Student: What surface of the target, peptidyl-tRNA hydrolase, does this antibody Fv cover?

The target sequence is: MKKMYIAINSDLNMSPGKVGAQVAHAVYDYLYNKILDTVSCSYETEIIAHELIDLKCDLTSFKNNGDTICILKAKEAQLLKFKEKGYLTIVDRGLTEIPKNSITCVNLGIFNEDEIPSTIKRLRLY

The starting heavy and light chains are: VH: QVQLVQSGAEVKKPGSSVKVSCKASGGSHSGSGISWVRQAPGQGLEWMGSIDLSNGATNYAQKFQGRVTITADESTSTAYMELSSLRSEDTAVYYCARSYKRILIHWGQGTLVTVSS VL: DIQMTQSPSSVSASVGDRVTITCRASQGITRKLNWYQQKPGKAPKLLIYAAKYLYSGVPSRFSGSGSGTDFTLTISSLQPEDFATYYCQQAFEGITFGQGTKVEIK

Co-folded model of the target and the binder:
């Protein structure tokens, strides 16, 4: 059964409402980018079809596990390392309570608990 | 049909640089990239780096960071790999490959680069 | 970096034999694992992507399985054209190849 993992920037002082909004952005942007990236590519249509099947399986497993989202915390330096590795980051434009262009969270992806990369596994719950 | 044609073999002296070209033809370009992989004589495959053709973003293997530069020219459908400060252990066949989601689907014929004094 | 370890380094086999090659990742990579075949003097060719899907034109005697850290390529009945070197490659973070497995005639 698969869960989604999201790491919040623990170096920011965000209200509960702000944290909720940033997590929502992370969930939406992850799904949006996954779908858009897959359907926008026309290179090797059979590979794309199998990519869509695998994405559907992942999302079905996640949904069958109750849309379970594991909220972790990490320091900004760790989130920047995830960004360098290509993980989806959420950047706030600074229109609210935190500095402009702050990295607020990272969507680490969907995994089975027994397949979580060690760098994610070591992060603490928010 | 995607075809990748690479530039010809080169002989280089230690300390110099080499720039290998890879011209792609056929197929759609959206969501794909070019990856560079080398193979020393009798050795395995070693990834050097990749470029995303949609936005020009590059990703390099740590071993080559600082020595390799990968570029692409959309107008000519050509990618380039430049390796600087060459040494004898850089003697290898250099391949380009058209990739999608880090799957290396279509490969060029390879370019032998020989580094000798 | 994610290290990929293939086993065995080489295998000596006869036409018709079942050949199994394993590949182990140093951390979980989900099913983002590809297999390539390379003959001497030739570029590699994609065989299997996402651990289990055969690329177009690849004979059905090739199959792949695994998820997480442990992966297998199987050739159910070895043919003369299958004598080659086989590489696994992780596609999860960057790109890392295994060291290769040479399948040679017995």
């Amino acid at each position: 059964m698969k869960k989604m993992y999201i790491a919040i920037n623990s170096d920011l002082n965000m209200s509960p409402g702000k944290v909720g909004a940033q997590v929502a952005h992370a969930v939406y942007d992850y799904l949006y980018n996954k779908i858009l990236d897959t359907v926008s590519c026309s290179y090797e249509t059979e590979i794309i079809a199998h990519e869509l099947i695998d994405l559907k399986c992942d999302l079905t497993s996640f949904k069958n596990n109750g849309d379970t989202i594991c909220i972790l915390k990490a320091k900004e330096a760790q989130l920047l390392k995830f960004k360098e590795k290509g993980y989806l980051t959420i950047v706030d434009r600074g229109l609210t309570e935190i500095p402009k262009n702050s990295i607020t969270c990272v969507n680490l992806g969907i995994f089975n608990e027994d397949e979580i990369p060690s760098t994610i596994k070591r992060l603490r719950l928010y | 049909q995607v075809q990748l044609v690479q530039s010809g073999a080169e002989v280089k002296k230690p300390g110099s640089s080499v720039k290998v070209s890879c011209k792609a033809s056929g197929g759609s370009h959206s969501g794909s990239g070019i990856s560079w992989v080398r193979q020393a004589p009798g050795q395995g495959l070693e990834w050097m780096g990749s470029i995303d053709l949609s936005n020009g973003a590059t990703n390099y293997a740590q071993k080559f960071q600082g020595r390799v530069t990968i570029t692409a020219d959309e107008s000519t459908s050509t990618a380039y790999m430049e390796l600087s400060s060459l040494r004898s252990e850089d003697t290898a066949v250099y391949y380009c490959a058209r990739s999608y989601k880090r799957i290396l689907i279509h490969w060029g014929q390879g370019t032998l680069v020989t580094v000798s004094s | 970096d994610i290290q990929m370890t293939q086993s065995p380094s080489s295998v000596s086999a006869s036409v018709g034999d079942r050949v199994t090659i394993t590949c182990r990742a140093s951390q979980g990579i989900t099913r983002k694992l590809n297999w390539y075949q390379q003959k001497p003097g030739k570029a590699p060719k994609l065989l299997i992507y996402a651990a289990k899907y055969l690329y177009s034109g690849v004979p059905s005697r090739f199959s792949g399985s695994g998820s997480g850290t442990d992966f297998t390529l199987t050739i159910s009945s070895l043919q003369p054209e299958d004598f080659a070197t086989y590489y696994c490659q992780q596609a999860f973070e960057g790109i890392t190849f295994g060291q290769g497995t040479k399948v040679e005639i017995k």

Tutor: The heavy chain covers the target's loop around Y43, and both chains meet the adjoining helix, which carries I47, H50 and D54. The light chain also reaches K85, Y87, F111 and P117. Numbering is sequential along each chain. All structures and binding outcomes here are computed predictions, not measurements.

Student: Heavy S99 grazes target Y43. Light Y49 and Y53 lie against the helix, hydrogen-bonding to H50 and D54 respectively. What happens with heavy S99A plus light Y49L and Y53D?

Tutor: The modelled interface deteriorates sharply, and no reliable pose emerges. Losing both rings and their hydroxyls probably matters, and aspartate may repel target D54. The starting design remains the baseline.

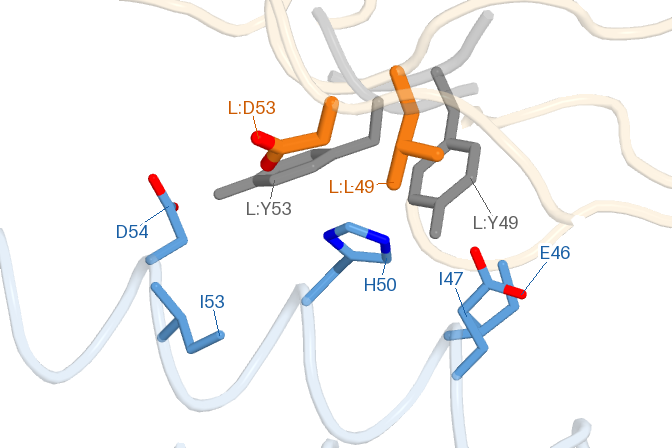
Light Y49L and Y53D near target I47, H50 and D54, with old side chains gray, new ones orange and target residues blue. The close-ups each come from a single predicted structure, whose polar contacts are dashed; a bond that most other predictions lack is treated as absent in the text.

Student: How about heavy H29S and Y100W with light F92L? H29 has no steady contact, Y100 touches target C41, Y43, I47 and I48, and F92 touches F111 and P117.

Tutor: The modelled interface improves, making this mutant the baseline. W100 trades target Y43 for E51, while L92 keeps F111 and S29 stays free. Heavy K101 gains a salt bridge to target D37, and light Q27 hydrogen-bonds to S118. The larger indole may fit better against the helix, though the mutations share the credit.

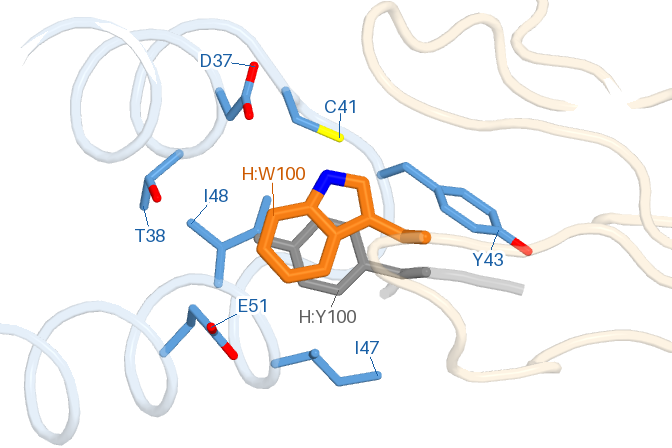
Heavy Y100W beside target C41, I47, I48 and E51.

Student: Heavy R98 rests on target Y43. Suppose we combine heavy R98Y and W100Y with light L92M, at the F111 contact?

Tutor: That mutant's modelled interface deteriorates. Y98 still touches target Y43 and M92 adds P117, but Y100 covers only C41 and I47. Heavy S32 and I105 also leave Y43. Reduced coverage of the helix is one plausible cause.

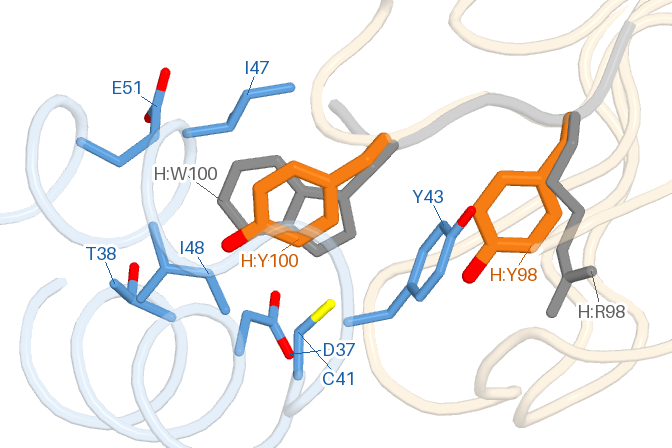
Heavy W100Y and R98Y with target C41, Y43, I47 and I48.

Student: What about heavy S29I and S30T with light L92F? S29 is free, S30 hydrogen-bonds to the backbone of target S40, and L92 touches F111.

Tutor: Here the modelled interface deteriorates. I29 finds no partner, and T30 loses the hydrogen bond, merely brushing target C41. F92 regains P117, but heavy K101 loses D37 and heavy H106 its bond to Y43. Those polar losses may outweigh the added packing.

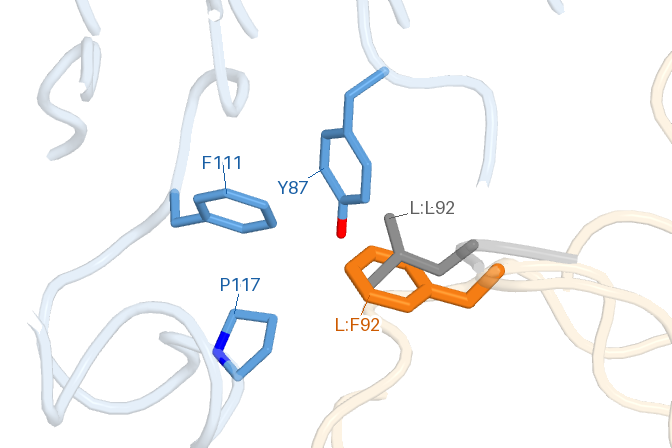
Light L92F near target F111 and P117.

Student: Light Y55 touches target I47 and hydrogen-bonds to E44. What if light Y55A joins heavy S29T, at the free position, and R98K, against Y43?

Tutor: The modelled interface deteriorates greatly. T29 stays free and K98 keeps target Y43, but A55 loses both partners, probably because it is too short. Heavy I105 and H106 also lose hold of Y43.

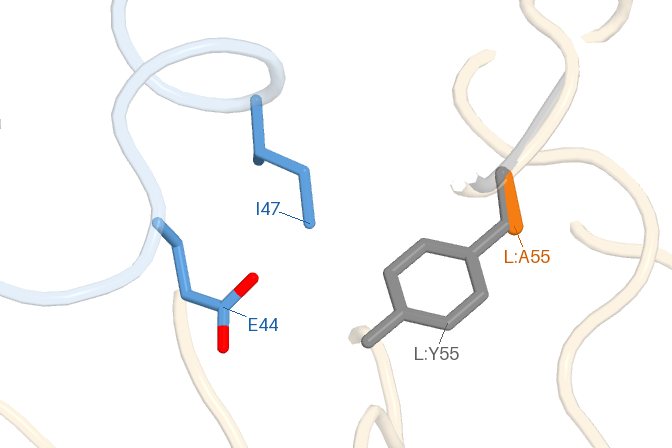
Light Y55A opposite target E44 and I47.

Student: Heavy S32 touches target Y43, and heavy I105 touches Y43, E44 and I47. How does heavy S29T fare with S32D and I105L?

Tutor: They make the modelled interface deteriorate. Neither T29 nor D32 has a steady contact, L105 retains only target E44, and heavy K101 loses D37. Leucine branches farther from the backbone than isoleucine, which may spoil the fit against I47.

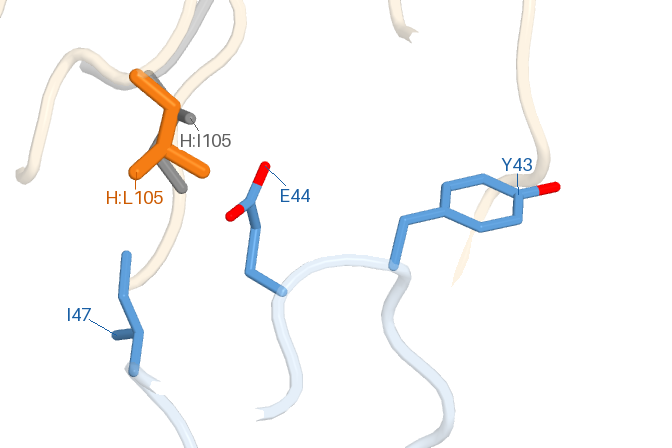
Heavy I105L beside target Y43, E44 and I47.

Student: And heavy S32D and R98H, both at Y43 contacts, with light Y49M, where tyrosine meets target I47 and H50?

Tutor: The deterioration of the modelled interface is severe, leaving no dependable pose. Methionine cannot reproduce tyrosine's hydrogen bond, though disturbing the neighbours of target Y43 could also contribute.

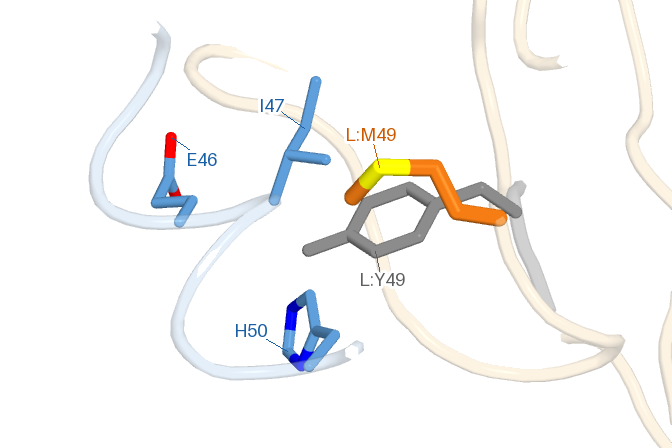
Light Y49M near target I47 and H50.

Student: Heavy K101 pairs with target D37, light Y53 with H50 and D54, and light E93 with K85 and Y87. What do K101N, Y53R and E93G do together?

Tutor: The modelled interface deteriorates so far that the placement is uncertain. Arginine could in principle pair with target D54, but the other mutations remove the charges behind two salt bridges, so blame is hard to assign.

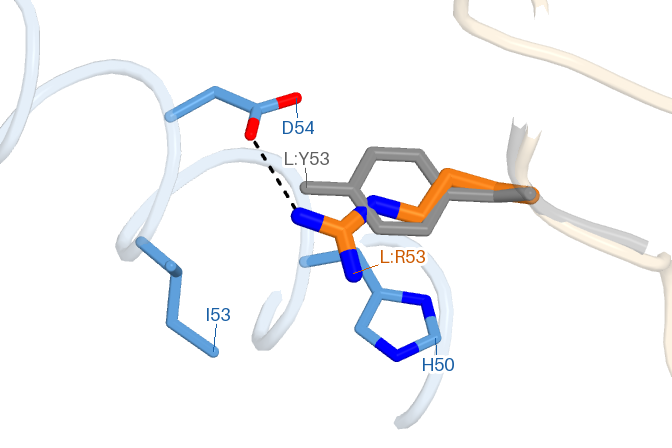
Light Y53R near target H50 and D54.

Student: Take heavy S28N, where serine skims target S42, with light Y53D and E93A, at those same D54 and K85 contacts?

Tutor: No trustworthy pose forms, and the modelled interface deteriorates markedly. Alanine can neither pair with target K85 nor hydrogen-bond to Y87, and D53 would bring acid near acid. Both are plausible costs.

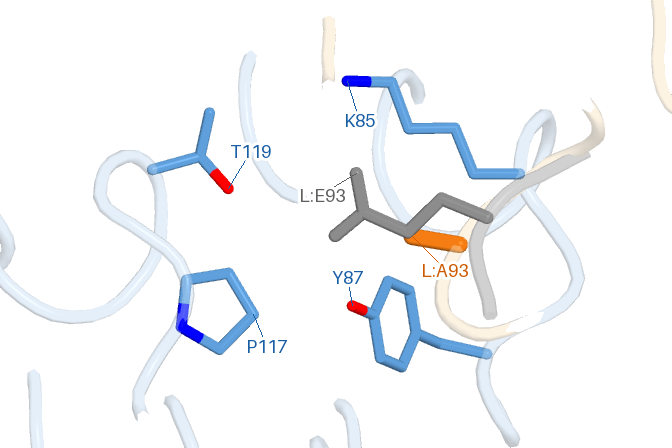
Light E93A opposite target K85 and Y87.

Student: Light Q27 touches target P117 and hydrogen-bonds to S118 and the T119 backbone. What about light Q27M, with Y49F at H50 and L92M at F111?

Tutor: The modelled interface deteriorates steeply. M27 keeps only target P117, F49 keeps its packing without the H50 hydrogen bond, and M92 adds P117. Heavy W100 gains contacts, but heavy K101 loses D37. Hydrophobic contact apparently cannot replace these polar bonds.

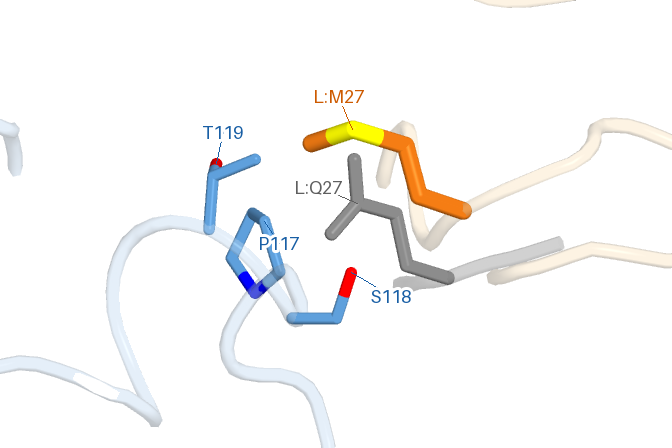
Light Q27M beside target P117, S118 and T119.

Student: What of light Q27I, L92I and E93M, whose current residues meet target S118, F111 and K85 respectively?

Tutor: This brings a large deterioration in the modelled interface, with no credible pose. The surface includes hydrophobic residues, but removing the amide and carboxylate probably strands its polar groups.

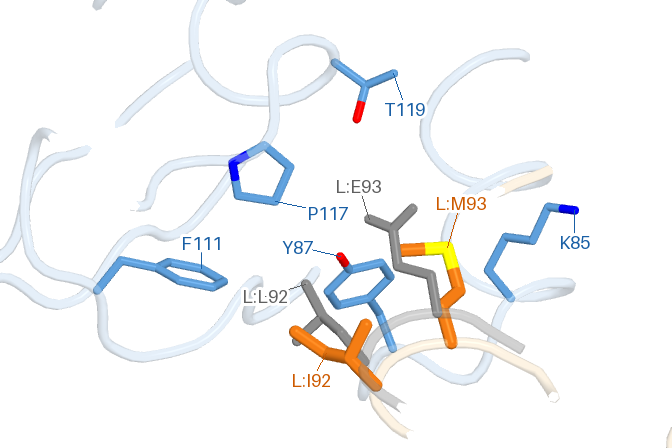
Light E93M and L92I near target K85, Y87 and F111.

Student: Heavy S54 has no steady partner, light T30 touches target F111, and light Y55 meets E44 and I47. How do S54R, T30A and Y55K fare?

Tutor: With these the modelled interface improves, and all three enter the baseline. R54 forms a salt bridge with target D37, and A30 keeps F111. K55 pairs with E44 while still touching I47, reaching partners that alanine could not. Positive charge seems to suit this acidic surface.

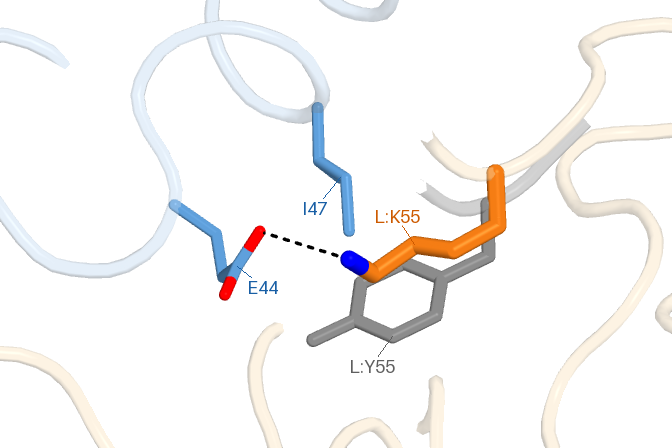
Light Y55K beside target E44 and I47.

Student: Heavy S30 now only brushes target S40 and C41. What about heavy S30T with light Y49L and Y53S, at the H50 and D54 contacts?

Tutor: The modelled interface deteriorates drastically, and the pose is unresolved. Serine retains a hydroxyl but lacks tyrosine's reach and ring. Every replacement of either tyrosine accompanies a large decline, although none is made alone.

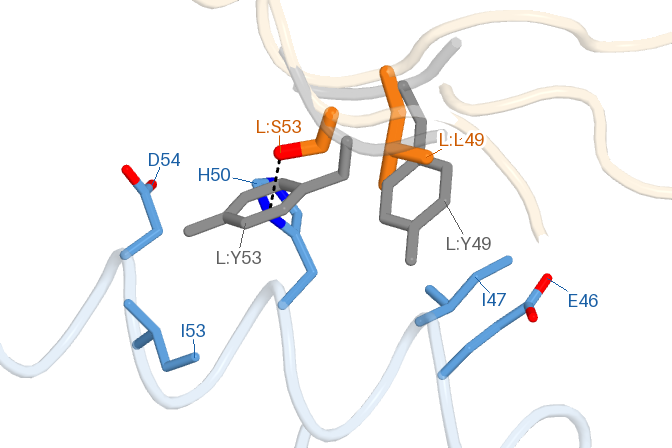
Light Y49L and Y53S near target I47, H50 and D54.

Student: Heavy G31 grazes target S40 and C41, and heavy I105 touches Y43, E44 and I47. Light K32 pairs with E51 but sits near the target's K34. What happens with G31Y, I105V and K32Y?

Tutor: The modelled interface improves, giving a new baseline. Y31 has no steady contact, so its role is unclear. V105 keeps target E44 and I47, while Y32 just brushes F111. Heavy W100 and K101 gain bonds to E51, though light K55 loses its E44 salt bridge. Removing light K32 may relieve repulsion and free E51 for the heavy chain.

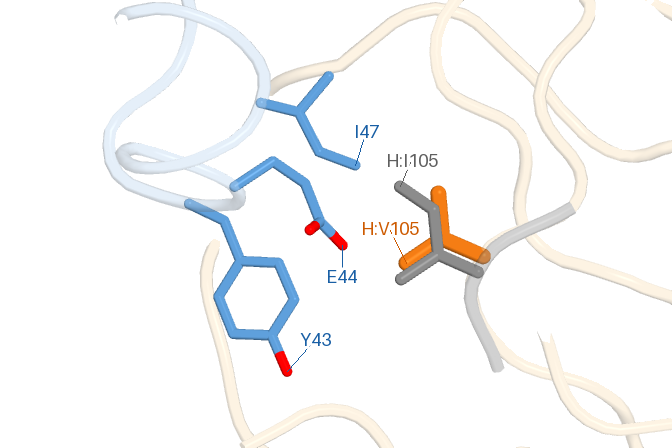
Heavy I105V beside target Y43, E44 and I47.

Student: Which design is best overall?

Tutor: That one, whose modelled interface is confident and greatly improved over the start. It carries heavy H29S, G31Y, S54R, Y100W and I105V, and light T30A, K32Y, Y55K and F92L.

Its sequences are: VH: QVQLVQSGAEVKKPGSSVKVSCKASGGSSSYSGISWVRQAPGQGLEWMGSIDLRNGATNYAQKFQGRVTITADESTSTAYMELSSLRSEDTAVYYCARSWKRILVHWGQGTLVTVSS VL: DIQMTQSPSSVSASVGDRVTITCRASQGIARYLNWYQQKPGKAPKLLIYAAKYLKSGVPSRFSGSGSGTDFTLTISSLQPEDFATYYCQQALEGITFGQGTKVEIK

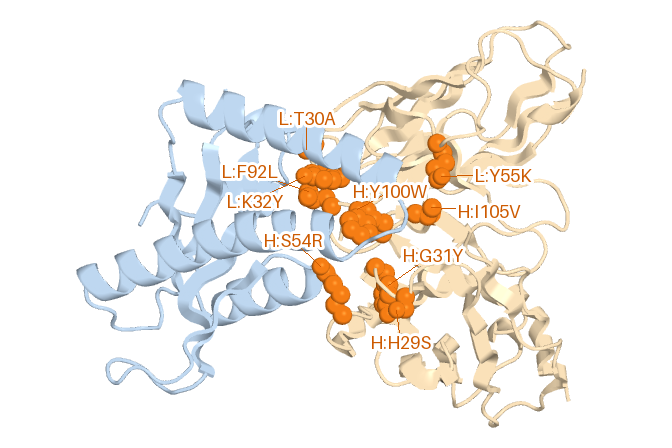
The whole final complex, with the target pale blue, the binder pale orange and side chains that differ from the start as orange spheres.

Student: What does this target want from a binder?

Tutor: The mutations come in groups, so individual preferences are inferences. The predictions favor covering the target helix with tryptophan at heavy 100, a beta-branched side chain at heavy 105, and tyrosines at light 49 and 53 that both pack and hydrogen-bond. Light 55 needs enough length to reach I47.

They also favor positive charges at heavy 54 and 101 for target D37 and E51, and at light 31 for D54 and D58. Light E93 suits K85 and Y87, light Q27 suits S118, and leucine at light 92 suffices against F111. Avoid an acid facing D54, a positive charge at light 32 near K34, and exchanging the polar anchors for purely hydrophobic side chains.